# Designing a minibinder for a Flavobacterium DUF2059 domain-containing protein

Target sequence: MKKIFSIVLIVFSVFTYSQNNTNTKKEKIKQLVVLTGSGNLGVSIADNMIEIFKKNAPNIEDQFWNEFKKEIKPDDLVNLVVPIYDKHFTESEIDDLIKFYNTPVGKKMISKLPEIMQESMEVGQRWGEEIGEKALKKLKEKGLLEE

Starting binder: SAIIEIIHDLFNYIFRKMLRKLRRELKEAGGDKKKKKKLRKEIKRVKASMKGIDAYYPVLQAAEV

Co-folded model of the target and the binder:
Amino acid sequence: MKKIFSIVLIVFSVFTYSQNNTNTKKEKIKQLVVLTGSGNLGVSIADNMIEIFKKNAPNIEDQFWNEFKKEIKPDDLVNLVVPIYDKHFTESEIDDLIKFYNTPVGKKMISKLPEIMQESMEVGQRWGEEIGEKALKKLKEKGLLEE
Amino acid sequence: SAIIEIIHDLFNYIFRKMLRKLRRELKEAGGDKKKKKKLRKEIKRVKASMKGIDAYYPVLQAAEV
């Protein structure tokens, strides 16, 4: 009697575990993406890029940018990347990443990443504007750009 | 990361749309030299911004763990 109960419990546990395995990995990936603040970081990056557009092309109505900005939601960005992470990482690697971000240096990286990204965008914008002006000058010198 | 890539692709799409709109307005401006000069300046600034976005995208990727 007890041996039959043990076999049934083992079979039921294996079946339940198997059915939940891919769902558990996807929940861990969502946990990882939320833990790193990546959805909120994505919204912050989009906001900064909108400001660059407003500065450089002011003819676009602010109403367009306001409506566009409202559609950029952290949770939507998080959900969009879950299947991408699922494709490229194993569950064990996701566990390792979660463990890393819970270390002291991992937590520091999360807290500093928005500032690092903002400073990186400012550097990249200046460098890219220089490259863009250089490219336009070369095209004009070769007669490949209408003036 | 995948989120940075999604945002980069979104803004490339917006840049292309803005550039098409400005080029259409330039073509439709006819003989209005003042309006054409203004539109050409705006096209130049948008193009420079597009180059800037493409150049710093790898820097954003490297800054994220």

Nothing here has been measured: every structure and outcome is a computer prediction.

## A2I, I7L and G52N

How is the binder expected to fare with A2I, I7L and G52N? Likely worse than the template, the best design so far, which for now is the starting sequence. The first two substitutions alter hydrophobic side chains in helix 1, and the third replaces a glycine in helix 2. Neither design settles into a reliable pose, so contacts cannot explain the drop.

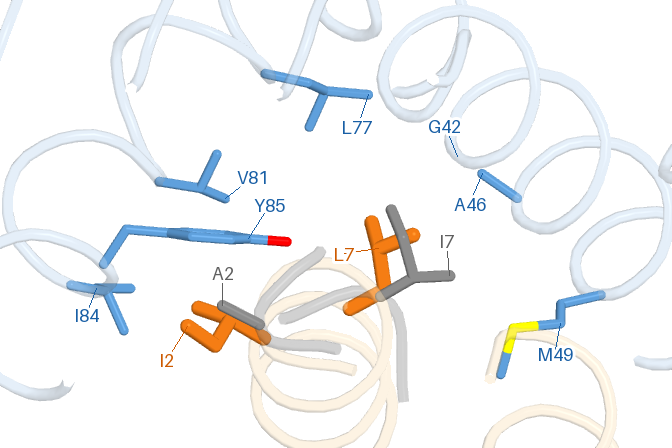
Binder substitutions I7L and A2I near target G42, A46, M49, L77, V81 and I84, with old side chains gray, new ones orange and target residues blue. Here and below, any dashes link polar atoms that lie close in one sampled model; the text follows the consensus of the predictions, so the two can differ.

## E42R and L60R

Would E42R and L60R tighten or loosen the modelled grip? Loosen it. Helix 2 trades an acidic side chain and a hydrophobic one for arginines, becoming more positive. With placement uncertain before and after, the loss cannot be traced to any contact.

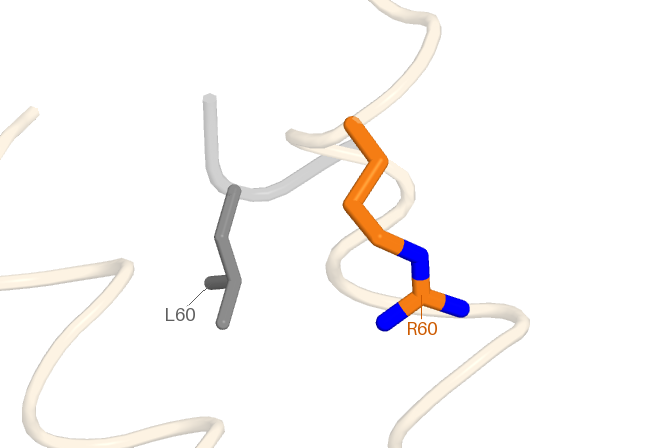
L60R, with the old binder laid onto the new pose and no target residue close enough to draw.

## I3L, L10D and E42N

Does predicted binding go up, go down or stay flat with I3L, L10D and E42N? Down. L10D puts a charge among the hydrophobic residues of helix 1, and aspartate is also a poor helix former. Either could matter, but there is no trustworthy pose to check against.

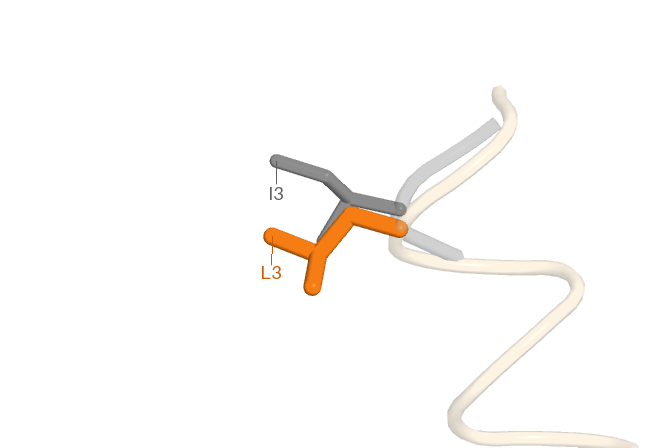
I3L, with the old binder laid onto the new pose and no target residue within drawing range.

## I4V, R45Y and K51A

Do I4V, R45Y and K51A together improve predicted binding, or are they a liability? They are a liability. The mutant shortens a side chain in helix 1 and removes positive charges from helix 2. It still finds no definite position on the target, leaving the cause open.

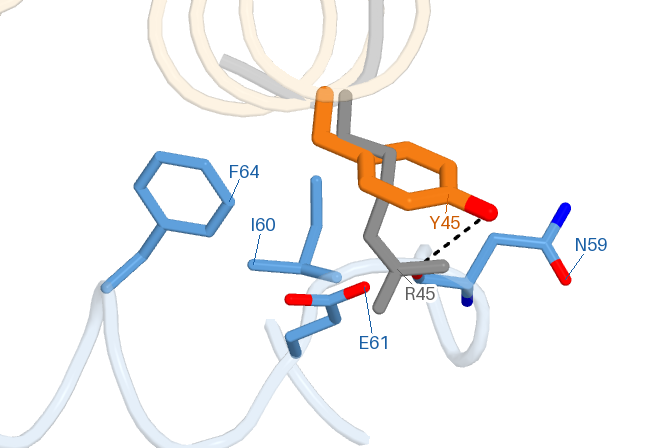
R45Y near target N59, I60, E61 and F64, with the old binder laid onto the new pose.

## I6Y and K51L

Which is predicted to bind more strongly, the I6Y and K51L mutant or the template? The template. An aromatic ring in helix 1 and a leucine in helix 2 offer new surfaces for packing, but no convincing interface appears to explain the result. The starting sequence stays in place.

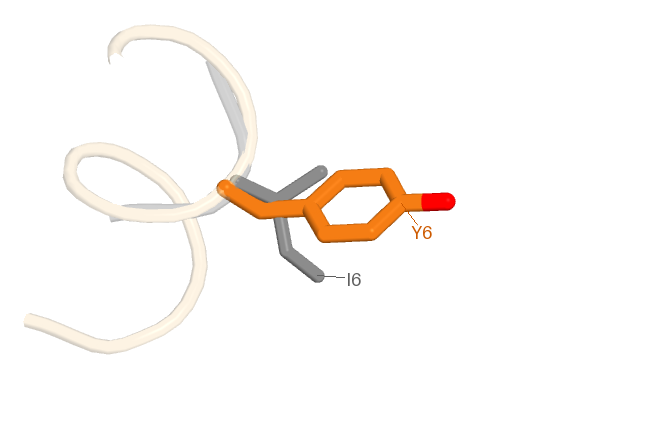
I6Y, with the old binder laid onto the new pose and no target residue near enough to show.

## A2I, E42Y, I53M and V59A

What is the expected effect of A2I, E42Y, I53M and V59A? Binding is likely impaired. The substitutions mostly reshuffle hydrophobic bulk across both helices. Again neither design docks with confidence, so the result says little about any one position.

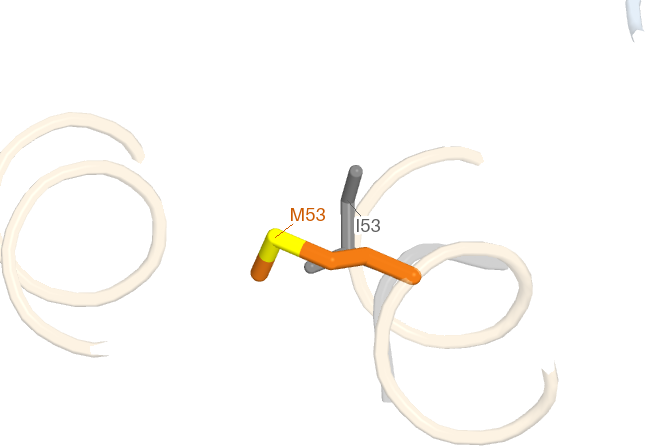
I53M, with the old binder laid onto the new pose and no target residue close enough to draw.

## M18F, S49A and G52E

Would M18F, S49A and G52E tighten or loosen the predicted hold on the target? Tighten it greatly, and this mutant becomes the template.

A well-defined pose now appears. In helix 1, binder F18 rests against target I60, F64 and W65, a hydrophobic patch suited to a rigid aromatic ring. In helix 2, binder A49 touches target F53 and N56. Binder E52 lies against target I52, forms a salt bridge with K55 and hydrogen-bonds to N56.

Alanine and glutamate also favor helices more than serine and glycine do, so helix 2 may be steadier. Because the substitutions arrive together, none can claim the gain alone.

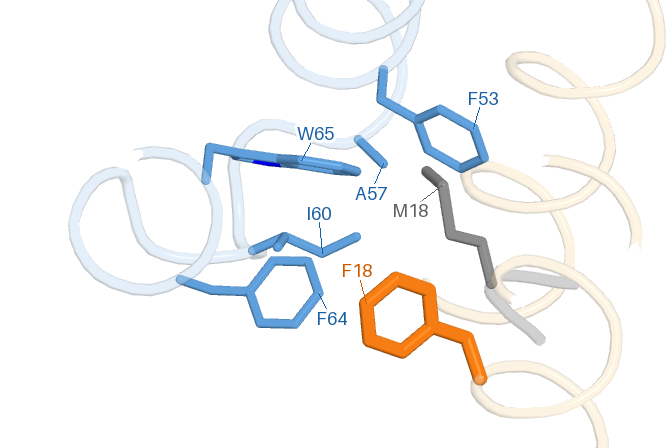
Binder M18F beside target F53, A57, I60, F64 and W65.

## F11L, V46M and V59S

With F11L, V46M and V59S, is predicted binding up, down or flat? Far down, and the defined pose disappears.

In the template, binder F11 fills a hydrophobic site formed by target A46, M49, I50, F53 and F68, which leucine may cover less well. In helix 2, binder V59 meets target S120 and M121, while V46 only grazes F53, A57 and I60. A polar serine at 59 or a longer methionine at 46 could also contribute.

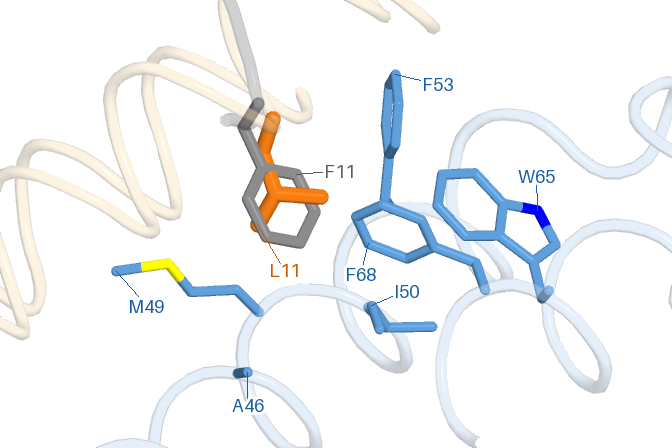
Binder F11L among target A46, M49, I50, F53, W65 and F68.

## I3V, I53V and V59M

Are I3V, I53V and V59M an improvement or a liability in the model? Neither; they are about neutral, and the template stays.

Binder V3 keeps target S38 and V81 but no longer reaches L77. Binder V53 touches target M49, I52 and F53 just as isoleucine does. Binder M59 keeps target M121 and exchanges S120 for G124. Some packing is added elsewhere, while binder E52 loses its salt bridge. These conservative swaps may be individually harmless, or may offset one another.

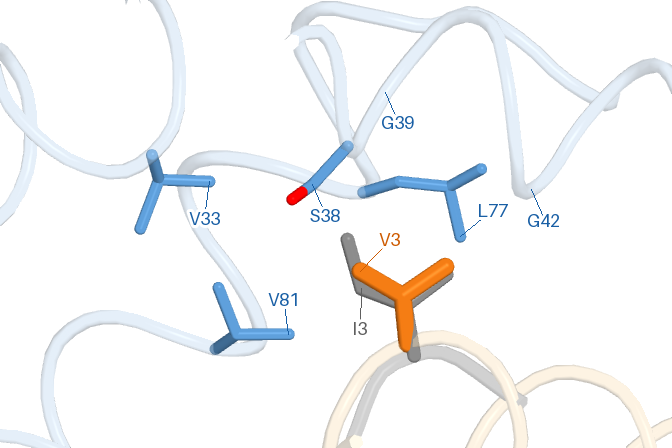
Binder I3V near target V33, S38, G39, G42, L77 and V81.

## I3V and R45N

Which should bind more strongly, the template or a mutant with I3V and R45N? The mutant appears stronger, and both substitutions are carried forward.

Binder V3 gives up target L77 and V81, keeping only S38. In helix 2, binder N45 retains the arginine's contact with target A57 and adds N56. Elsewhere, binder I7 gains target I45, binder I14 gains target F64, and binder A49 gains target I52. Shorter side chains may let the helices settle closer. I3V also belongs to the preceding neutral mutant, which hints at a role for R45N without isolating it.

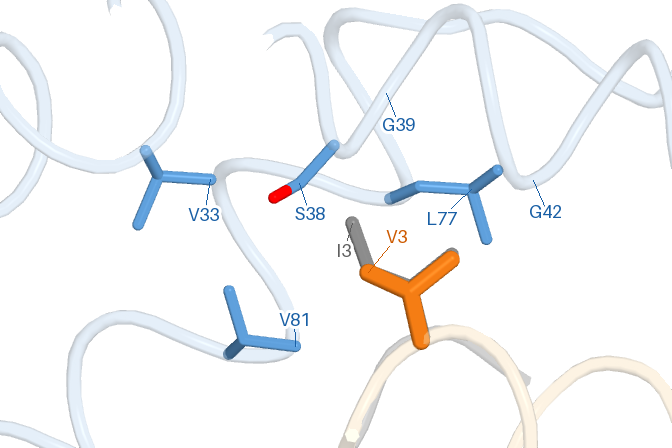
Binder I3V with target S38, G42, L77 and V81 among its neighbors.

## I7P, F11P, F15V and E64Y

How is binding expected to respond to I7P, F11P, F15V and E64Y? It is likely severely impaired, with no reliable pose left.

In the template, binder I7 lies against target G42, I45, A46, M49 and L77, one helical turn from F11. Prolines at both positions remove hydrophobic bulk and interrupt backbone hydrogen bonding, probably distorting helix 1. Binder F15 and the loop residue E64 only brush target F53 and M109, respectively, making them less likely culprits.

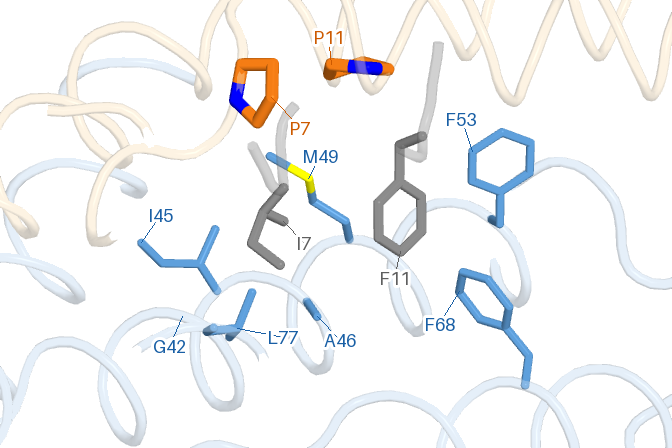
I7P and F11P near target I45, A46, M49, F53, F68 and L77, with the mutant laid onto the earlier design's pose.

## Y13W, I14L, I53V and P58A

Would Y13W, I14L, I53V and P58A tighten or loosen the computed grip? Tighten it, and all of them enter the template.

Binder L14 keeps target F64 and F68 and adds W65, so leucine's shape may suit this aromatic cluster. Binder V53 keeps the isoleucine's partners. Positions 13 and 58 make no lasting target contact before or after, although removing a proline may regularize helix 2.

Elsewhere, binder F18 and M50 gain target F53, and binder Y56 gains a hydrogen bond to target N48, while binder N45, A49 and V59 shed some packing. The credit belongs to the combination.

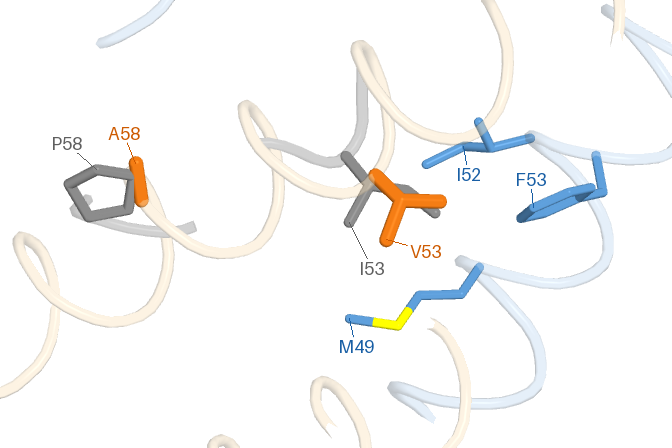
Binder I53V and P58A, shown with target M49, I52 and F53.

## E5D and Q61K

Do E5D and Q61K send predicted binding up or down, or leave it flat? Flat, so the template is kept. Position 5 in helix 1 and position 61 in helix 2 have no steady partner on the target in either design, which probably explains why a shorter acid and an added charge matter so little.

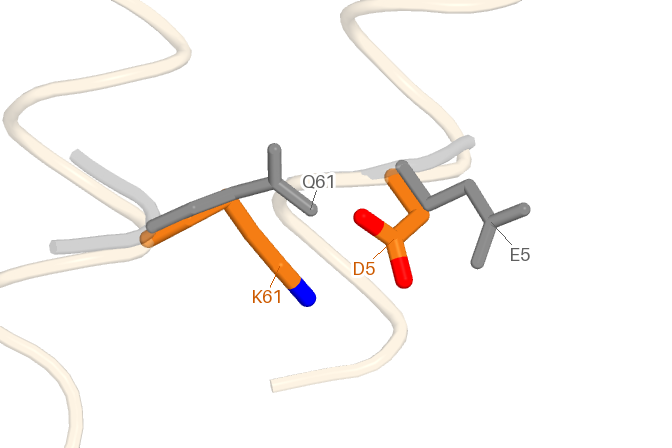
E5D and Q61K, with no target residue close enough to draw.

## F11S, A49R, E52M and L60R

Are F11S, A49R, E52M and L60R expected to help, or to be a liability? They are a major liability, and the binder loses its defined placement.

Serine cannot fill the hydrophobic site of binder F11. Arginine at 49 may crowd target F53 and N56, and methionine at 52 cannot reproduce glutamate's polar bonds to target K55 and N56. Arginine at 60 puts a charge where leucine meets target I45 and M117. Any of these could contribute.

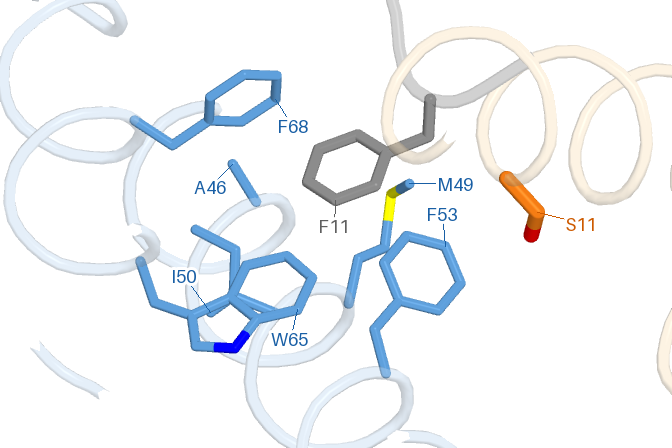
Binder F11S among target A46, M49, I50, F53, W65 and F68.

## A2V, F11I, L14Q and E42G

Between the template and a mutant with A2V, F11I, L14Q and E42G, which is the stronger predicted binder? The template, although the mutant does keep a pose.

Binder I11 holds target M49 and I50 and picks up W65, but loses A46, F53 and F68. Binder Q14 also loses target F68 and sets a polar amide against F64 and W65. Binder G42 gives up target N59 and just brushes I60.

Binder V2 adds target Y85 to V81 and I84, and binder F15 and F18 find new partners, but binder I7, L10 and F18 also lose contacts. Poorer packing against the target's aromatic cluster is a plausible cause of the decline.

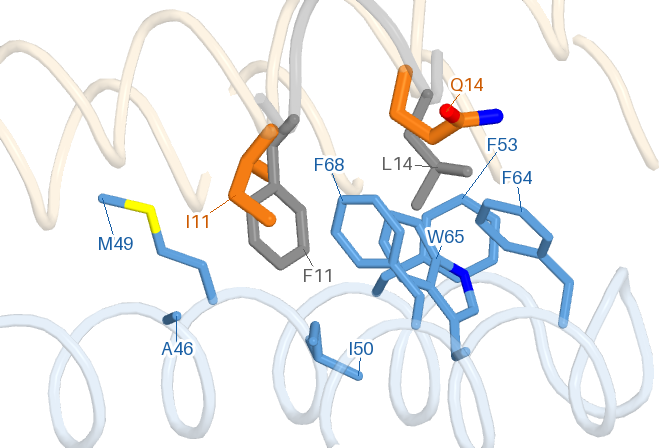
Binder F11I and L14Q beside target A46, M49, I50, F53, F64, W65 and F68.

## K17A and V65Q

What outcome is expected for K17A and V65Q? Binding is likely comparable, and the template is unchanged. Neither position 17 in helix 1 nor position 65 in the terminal loop holds a steady target contact, before or after. The salt bridge from binder E52 to target K55 disappears in a second neutral mutant, suggesting that it is not essential.

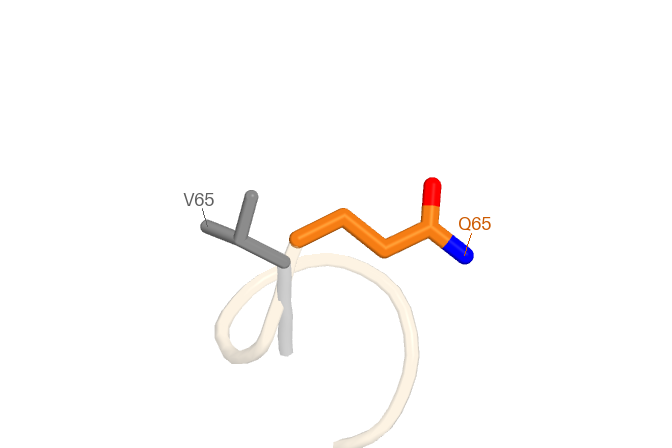
V65Q, with no target residue near enough to show.

## F11R, F18Y, E42I and V59T

Would F11R, F18Y, E42I and V59T tighten or loosen the modelled grip? Loosen it drastically, leaving no dependable pose.

Arginine brings a charge to the hydrophobic site of binder F11. Tyrosine adds a hydroxyl where binder F18 meets target F53, I60, F64 and W65, and threonine adds another where binder V59 touches target M121. Isoleucine replaces the glutamate beside target N59. Burying polar groups probably hurts, though their separate costs are unknown.

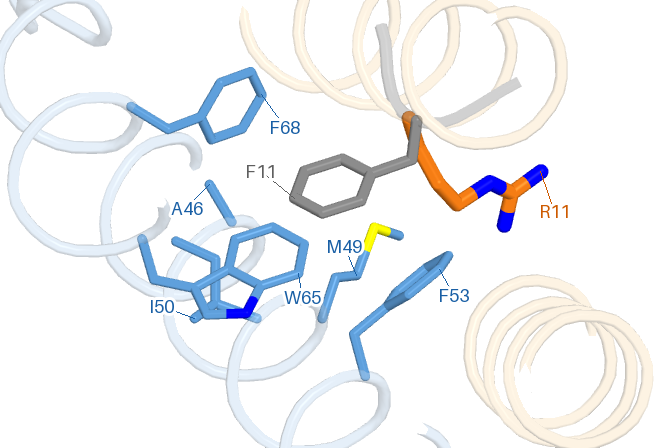
F11R near target A46, M49, I50, F53, W65 and F68, with the mutant laid onto the earlier design's pose.

## What the predictions favor

The best design carries I3V, Y13W, I14L, M18F, R45N, S49A, G52E, I53V and P58A, and is predicted to bind far better than the start.

Final binder: SAVIEIIHDLFNWLFRKFLRKLRRELKEAGGDKKKKKKLRKEIKNVKAAMKEVDAYYAVLQAAEV

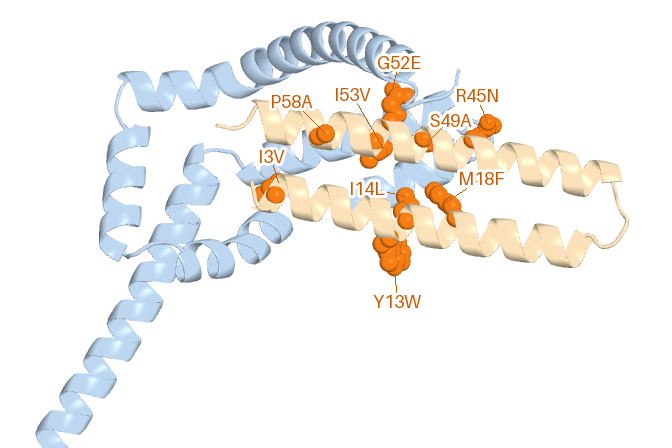
The whole final complex, with the target pale blue, the binder pale orange and side chains that differ from the start as orange spheres.

The predictions favor a continuous hydrophobic face on helix 1. Binder I7 covers target I45, A46, M49 and L77, while L10, F11, L14 and F18 pack around target F53, F64, W65 and F68. Phenylalanine is favored at 11 and 18, and leucine at 14. Every mutant replacing F11 fares worse, though each carries other substitutions too.

On helix 2, the favored pattern is a small residue at 49 and aliphatic side chains at 53, 59 and 60, facing target M49, I52, F53, M117 and M121. Polar partners suit the rim, with binder E52 beside target K55 and N56, and binder Y56 bonding to target N48.

Binder positions 5, 17, 61 and 65 appear tolerant of the changes tried. The predictions argue against prolines within helix 1, against smaller side chains at 11, and against charged or polar groups in the hydrophobic center of the interface.